The surface that the binder covers is a patch of β-strands and neighboring loops on a fibronectin type-III domain-containing protein from a Verrucomicrobiales bacterium. The binder is a 90-residue minibinder. All the structures and binding outcomes described here are computed; none has been measured in a laboratory, and whether any of these designs really binds is unknown.

Target sequence: MASTLATSSCRGVAILGDPFLREHRLAPTPFLIQSKIGIQLKLTWGHVPAATGGYRIYRANSATSQVWTPIQDMSPGTTEWIVTTLESLGGVNAFMIKSRELKTTGAGSYHNLSVGTISNEMSYP

Starting binder sequence: QLLDKFKFLDSSEDIEIIIQALRQVINYLKNYGKPDIAREFEPVLQELKKNRHDRKKAKKSIKKIIDIIDKHGLDYISDFKPFLKAILSQ

A model of the two together, with the target as the first chain:
Amino acid sequence: MASTLATSSCRGVAILGDPFLREHRLAPTPFLIQSKIGIQLKLTWGHVPAATGGYRIYRANSATSQVWTPIQDMSPGTTEWIVTTLESLGGVNAFMIKSRELKTTGAGSYHNLSVGTISNEMSYP
Amino acid sequence: QLLDKFKFLDSSEDIEIIIQALRQVINYLKNYGKPDIAREFEPVLQELKKNRHDRKKAKKSIKKIIDIIDKHGLDYISDFKPFLKAILSQ
Repeated sequence: MASTLATSSCRGVAILGDPFLREHRLAPTPFLIQSKIGIQLKLTWGHVPAATGGYRIYRANSATSQVWTPIQDMSPGTTEWIVTTLESLGGVNAFMIKSRELKTTGAGSYHNLSVGTISNEMSYP
Repeated sequence: QLLDKFKFLDSSEDIEIIIQALRQVINYLKNYGKPDIAREFEPVLQELKKNRHDRKKAKKSIKKIIDIIDKHGLDYISDFKPFLKAILSQ
């Protein structure tokens, strides 16, 4: 019993020295591109395997905005969206995407969000 | 119409979009365990920034980006390639 406690706890020491094994950090998308295909606005991003709750997409009037409005939640596994929730594209548009992770605890379920990845700006007449 | 397609990929806007996306990819690779691959992209980013107004030279840099993605099997950024290939086809 006692010798097991002293020596067996060391088999986890290399894991304890890795802050990512002890911190829960959801990776953001690797990129976000806003593009126009004909009259349609399309967002494209890189896959995030850990995004088990999909993605949340925000919009602002500039890439440097302090205020971001949520406009769409996307399913896990998606990497693109043809934007359908903007009533007008007029002016400058920038987008931000966060990965979502469904966390299940003894107290219930909630979504964890990554840091955001911000798109290029596009101006529309 | 083909002109509508080119609005997303004109020489000044499309190269600028690629520069911004490549910066994001480099930052992702640095922070999530692939700094050696990020270092392969960094000189290509600088080359692209230097040559952003010379489409022939920019296309050479874009081809290098595709080659690096393919070399390392970077599946999580493979959706970047269609935009790069679209520029190369013009």

What does this surface look like? Its middle is oily: target Phe31 and Ile33 sit there, with Pro28 and Pro30 alongside. Its edges are more polar, with Gly46, His47 and Thr79 on one side and Ser119 and Asn120 on another. The starting binder lays helix 1 and helix 4 across it. From helix 1, Ile17, Ala21, Val25 and Tyr28 supply mostly nonpolar contacts, while Gln20 and Gln24 hydrogen-bond to the target's backbone. From helix 4, Ile77, Phe80 and Phe83 add oily contacts, and Asp79 hydrogen-bonds to target Thr79.

Each mutant below is compared with the parent, meaning the best design at that point. A swap is carried forward only when the mutant replaces the parent.

What happens when the tyrosine on helix 1 that faces target Pro30 becomes isoleucine, the swap Y28I?

Result: Predicted affinity is much lower, and the parent stays. Tyr28 packs against target Pro30; Ile28 touches both Pro28 and Pro30, but the whole pose shifts. Binder Val25 loses its backbone hydrogen bond with Pro30 and its packing on Phe31, and new contacts from binder Phe6 and Tyr76 do not make up for this in the prediction. Perhaps isoleucine, lacking an aromatic ring, is a poorer partner for the prolines.

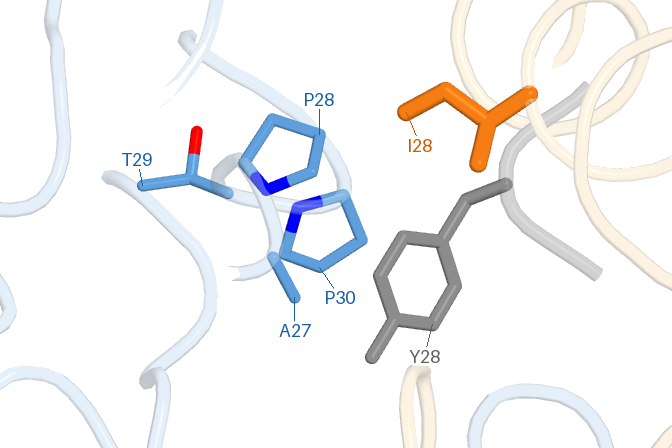
Close-up of Y28I, with the old side chain in gray, the new one in orange and target residues Ala27, Pro28, Thr29 and Pro30 in blue. Here and below, any dashes link polar atoms that lie close in one sampled model; the text counts only contacts that most of the models share.

Does helix 1 need its glutamine near target Ser119 and Asn120, or will the swap Q20A do?

Result: The mutant is expected to be a weaker binder, so Gln20 stays. Its side chain hydrogen-bonds to the backbone of target Ser119 and packs on Asn120. Ala20 keeps only the packing. Asp79 gains contacts with Phe31, Gly46 and His47, yet the prediction still falls, probably because alanine has no polar group to replace the lost hydrogen bond.

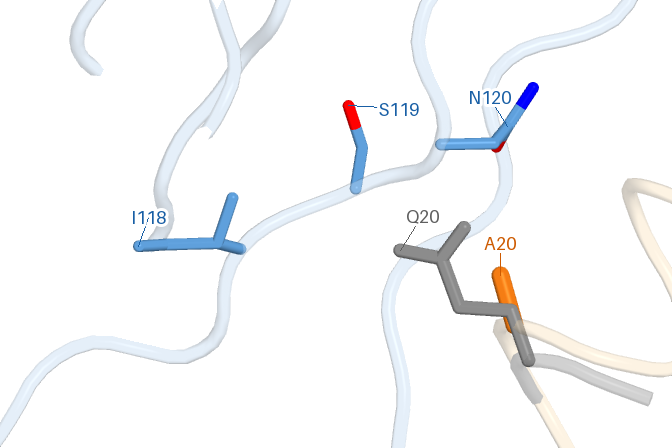
Close-up of Q20A beside target residues Ile118, Ser119 and Asn120.

What if two swaps arrive together, E13D in a loop and Q24E on helix 1?

Result: The predicted effect is close to neutral, and the parent is retained. Residue 13 has no steady target contact before or after. Gln24 packs on target Phe31 and hydrogen-bonds to the backbone of Leu32 and Ile118; Glu24 keeps Phe31 and the Leu32 bond, loses the one to Ile118 and touches Thr117. Glutamate is similar in size to glutamine and still polar, which may be why so much survives.

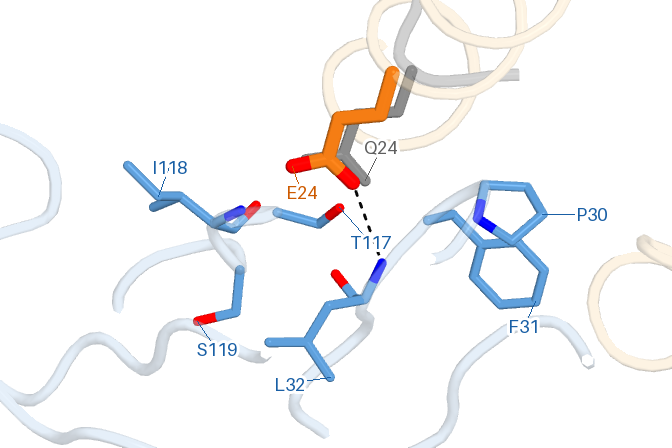
Close-up of Q24E with target residues Pro30, Phe31, Leu32, Thr117, Ile118 and Ser119.

At the start of helix 4, near target His47, how does an aspartate compare with the tyrosine, the swap Y76D?

Result: This mutant is superior by the score and becomes the new parent, so Asp76 is carried forward. Tyr76 makes a backbone hydrogen bond with target His47. Asp76 loses it and only grazes Pro30, Phe31, Gly46 and His47, while neighboring Asp79 now packs on Gly46 and hydrogen-bonds to the backbone of His47. Those Asp79 contacts also appear in the Q20A mutant, so they cannot be the whole story. A smaller, polar side chain may simply suit this edge better than a bulky ring.

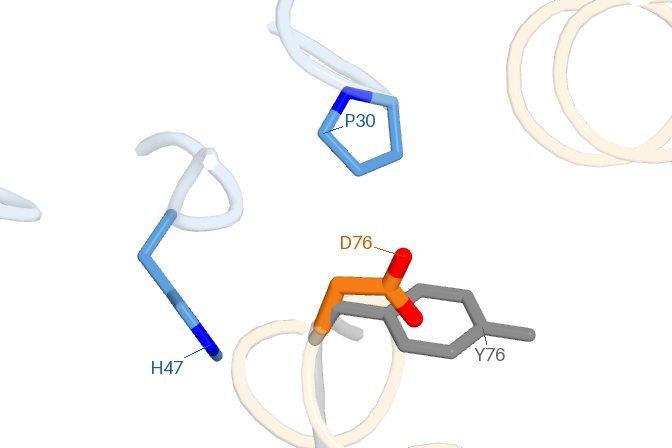
Close-up of Y76D with target residues Pro30 and His47.

Is the lysine in the loop before helix 1 important, or can it become serine, K5S?

Result: Binding is predicted to hold about level, and the parent is unchanged. Both Lys5 and Ser5 pack on target Ile37. The similar outcome suggests that lysine's length and positive charge add little here.

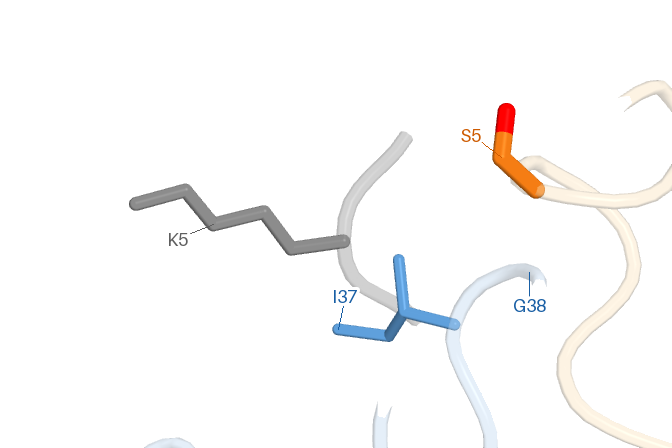
Close-up of K5S, with the old binder laid onto the new pose, near target residues Ile37 and Gly38.

Can a residue that does not steadily touch the target still matter, as in the loop swap L3P?

Result: Yes, by this prediction: the mutant is inferior by the score, and Leu3 remains. Neither Leu3 nor Pro3 has a steady target contact, so the contacts do not explain the drop. One possibility is that proline, a rigid residue, disturbs the binder's own loop.

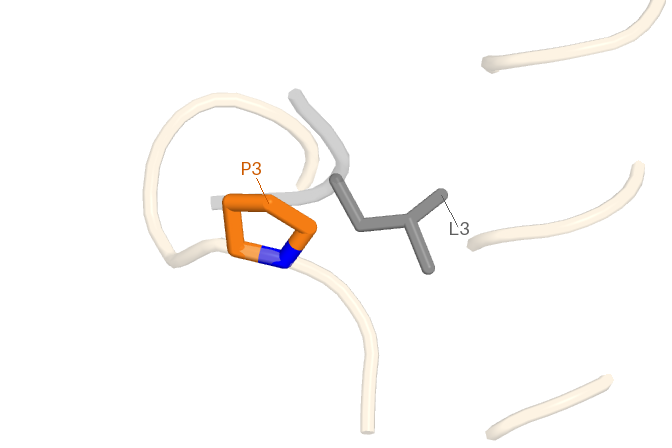
Close-up of L3P, where no target residue is close enough to be drawn.

On helix 1, does one oily side chain serve as well as another over target Ile33, as the swap I17M asks?

Result: The swap is predicted to diminish binding, and Ile17 stays. Ile17 and Met17 both pack on target Ile33 and Asn120, so the direct contacts look equal. Elsewhere, Gln20 loses its hydrogen bond to the backbone of Ser119, and Asp79 loses its contacts with Gly46 and the backbone of His47. Methionine's longer, more flexible chain may fit this spot less neatly.

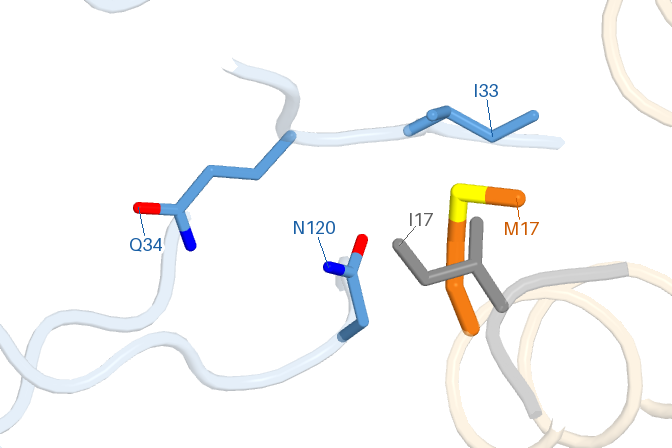
Close-up of I17M with target residues Ile33, Gln34 and Asn120.

What does a negative charge do where the binder's tyrosine meets target Pro30, in the swap Y28E?

Result: The predicted effect is strongly negative, and Tyr28 is kept. In the parent, Tyr28 packs on Pro30. With Glu28 the model cannot place the complex with confidence, so there are no new contacts to read. A charged side chain is likely a poor match for a nonpolar proline surface.

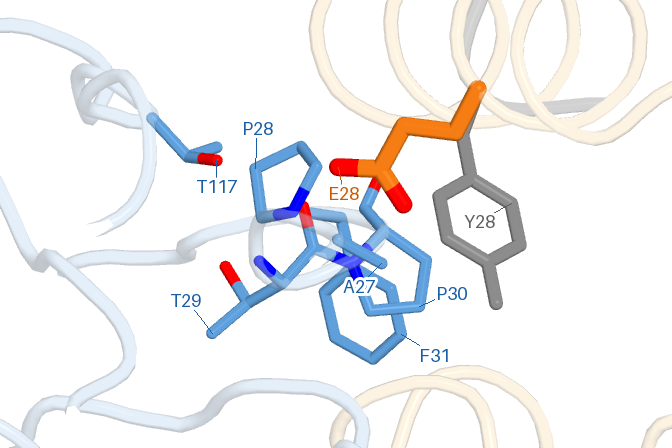
Close-up of Y28E, with the mutant laid onto the earlier design's pose, near target residues Ala27, Pro28, Thr29, Pro30, Phe31 and Thr117.

Back at position 17, can a small polar residue take over, with the swap I17S?

Result: Predicted affinity is lower, and the parent stands. Ile17 packs on target Ile33 and Asn120, whereas Ser17 makes only slight contact with them and with Gln34. Gln20 again loses its hydrogen bond to the backbone of Ser119. A new salt bridge between binder Glu13 and target Lys36 does not rescue the prediction. Serine probably offers too little oily surface for Ile33.

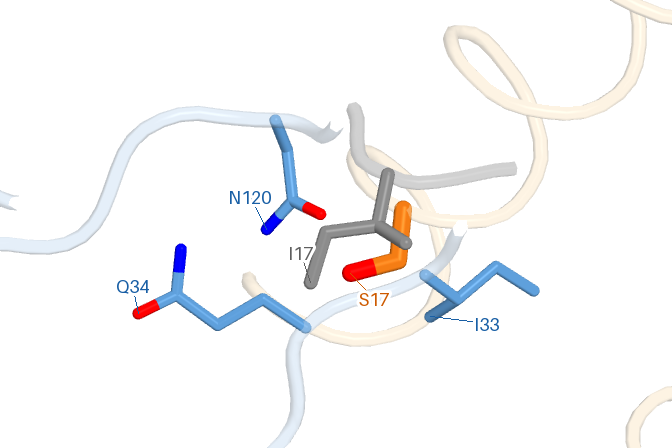
Close-up of I17S with target residues Ile33, Gln34 and Asn120.

One turn further along helix 1, does adding a hydroxyl matter, as in A21S?

Result: Hardly, by the score, which stays about the same; Ala21 is retained. Both residues pack on target Ile33, and serine is only slightly larger than alanine, which may explain the tolerance. Asp79 loses its contacts with Gly46 and His47 here, yet the prediction barely moves.

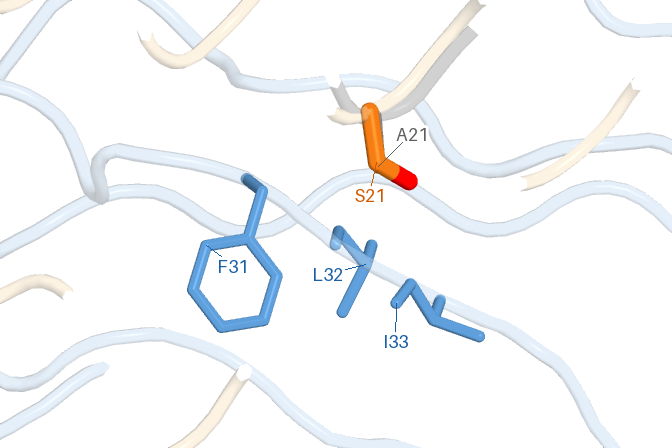
Close-up of A21S with target residues Phe31, Leu32 and Ile33.

How does a large aromatic ring fare on helix 4 in place of the aspartate beside target His47 and Thr79, the swap D79F?

Result: The mutant is expected to bind about as well as the parent, which is kept. Asp79 packs on target Phe31, Gly46 and Thr79 and hydrogen-bonds to His47. Phe79 keeps only Thr79. In exchange, Asp76 forms a backbone hydrogen bond with His47, and Phe83 packs on Thr44. These gains may offset the lost polar contacts.

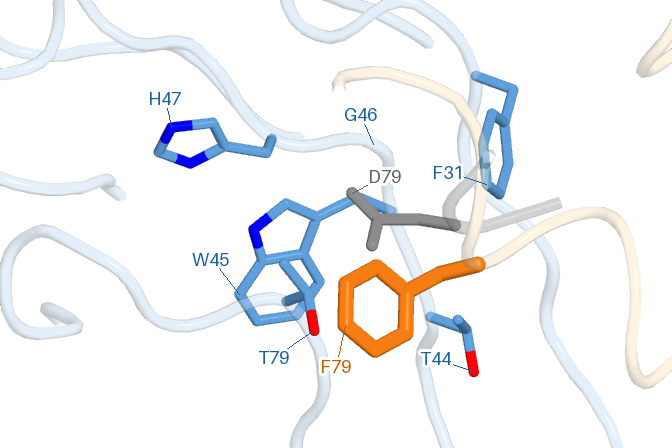
Close-up of D79F with target residues Phe31, Thr44, Trp45, Gly46, His47 and Thr79.

What if the loop and helix 4 change together, K5E with D79S?

Result: The pair is predicted to boost binding, and the mutant becomes the new parent with both swaps carried forward. Lys5 packs on target Ile37, while Glu5 only brushes Gly38. Asp79 gives up its contacts with Phe31, Gly46 and His47; Ser79 keeps Thr79 and hydrogen-bonds to the backbone of Trp45. Asp76 also regains a backbone hydrogen bond with His47. Serine's small, polar side chain may suit this edge, but neither swap is tested alone, so the credit cannot be divided.

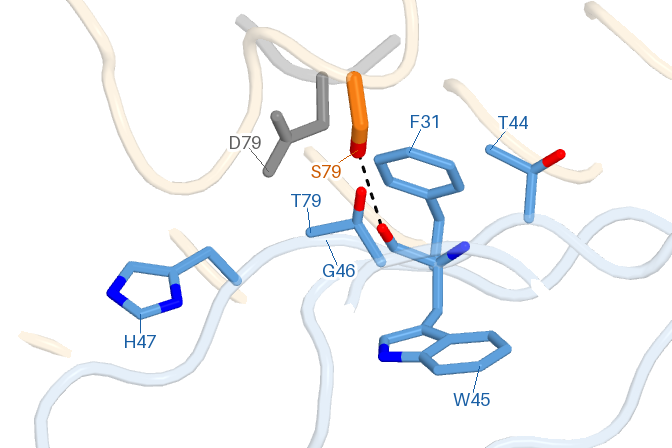
Close-up of D79S with target residues Phe31, Thr44, Trp45, Gly46, His47 and Thr79.

Can the isoleucine on helix 4 that rests on target Pro30 become a lysine, I77K?

Result: The mutant is expected to be a much weaker binder, and Ile77 stays. Ile77 packs on Pro30; Lys77 leaves it and barely meets Thr79. Asp76 loses its backbone bond with His47, and Ser79 loses its contacts with Trp45 and Thr79. A long charged chain is probably unsuited to this oily spot.

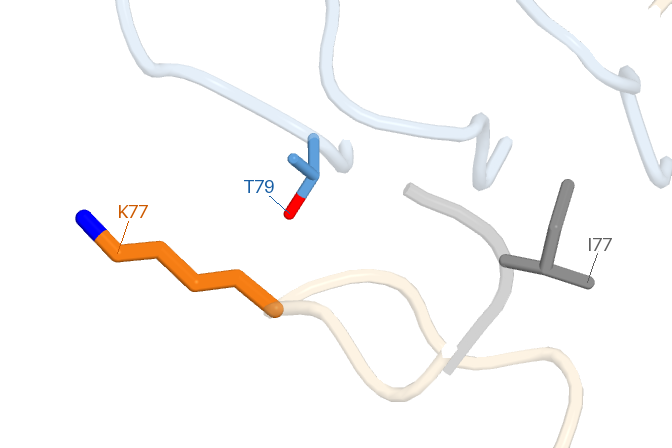
Close-up of I77K, with the old binder laid onto the new pose, near target residue Thr79.

Do two more loop swaps, E5D and L9F, change the picture?

Result: Not noticeably: the two designs are level by the score, and the parent remains. Glu5 has only a slight contact with target Gly38, and Asp5 has no steady one. Leu9 brushes Ser35 and Lys36, while Phe9 packs on Lys36. The extra packing from the larger ring brings no clear predicted gain, perhaps because this edge contributes little.

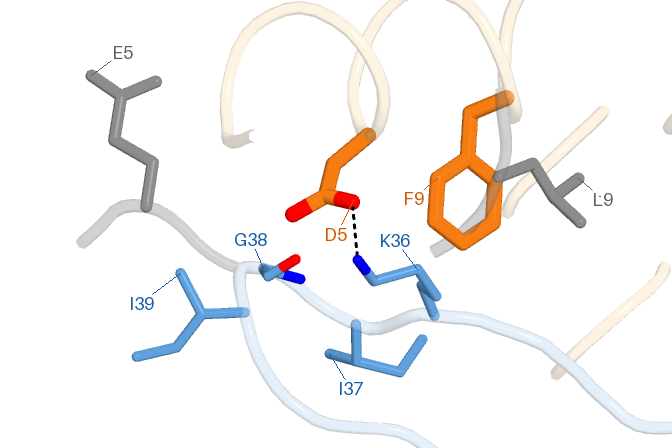
Close-up of E5D and L9F, with the old binder laid onto the new pose, near target residues Lys36, Ile37, Gly38 and Ile39.

Does a longer acid help near target His47, when D76E is paired with the loop swap D4S?

Result: The predicted effect is nearly nil, so neither swap is kept. Asp4 barely reaches target Ile39, and Ser4 has no steady contact. Glu76 keeps the backbone hydrogen bond with His47 and adds packing on His47 and Pro49. The charge is the same and only the length differs, which fits a similar outcome.

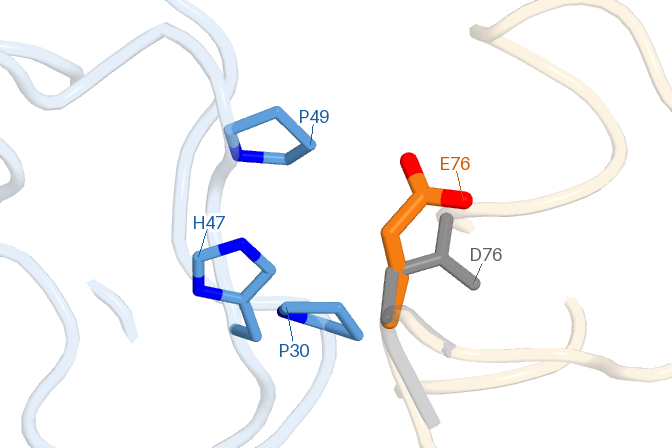
Close-up of D76E with target residues Pro30, His47 and Pro49.

And if the charge at that position goes altogether, with D76T alongside F80Y on helix 4?

Result: Predicted binding is again about the same, and the parent keeps Asp76 and Phe80. Thr76 retains the backbone hydrogen bond with target His47 and packs on Pro49. Phe80 and Tyr80 both pack on Phe31 and Ile33, and Ile77 gains contact with Phe31. Threonine is still small and polar, so those traits may matter more here than charge.

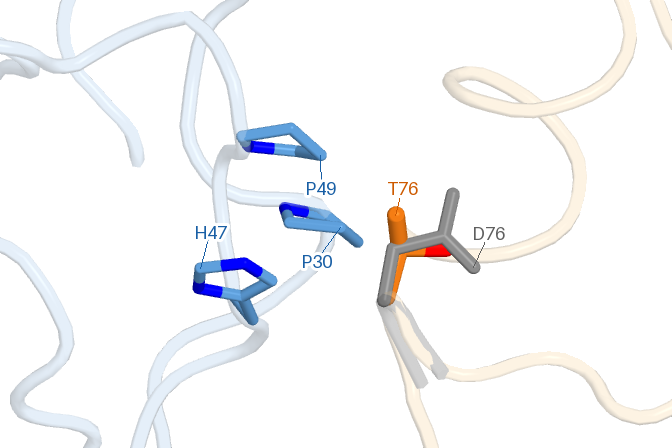
Close-up of D76T with target residues Pro30, His47 and Pro49.

Which design comes out best overall? It is the starting binder with Y76D, K5E and D79S, and it is predicted to bind far better than the start.

Final binder sequence: QLLDEFKFLDSSEDIEIIIQALRQVINYLKNYGKPDIAREFEPVLQELKKNRHDRKKAKKSIKKIIDIIDKHGLDDISSFKPFLKAILSQ

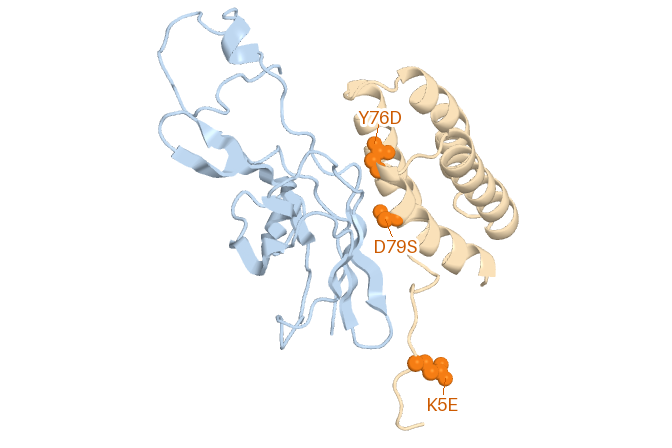
The whole final complex, with the target in pale blue, the binder in pale orange and the side chains that differ from the start as orange spheres.

So what does this target want from a binder? The predictions favor an oily core with polar edges. On helix 1, they favor tyrosine at 28 against target Pro30, since isoleucine and glutamate both score far worse, and isoleucine at 17 over Ile33, where methionine and serine both lose ground. Gln20 should keep its hydrogen bond to the target's backbone. Position 21 accepts alanine or serine, and position 24 seems to tolerate glutamate, though that was tried only alongside E13D.

On helix 4, Ile77 should stay nonpolar over Pro30; lysine there is strongly disfavored. Position 80 appears to accept either phenylalanine or tyrosine. Near His47, position 76 favors a polar side chain over tyrosine, with aspartate, glutamate and threonine scoring alike, the last two in paired swaps. Serine at 79 and glutamate at 5 are favored as a pair, their separate shares unknown. Finally, avoid proline at position 3, even though that residue has no steady contact with the target.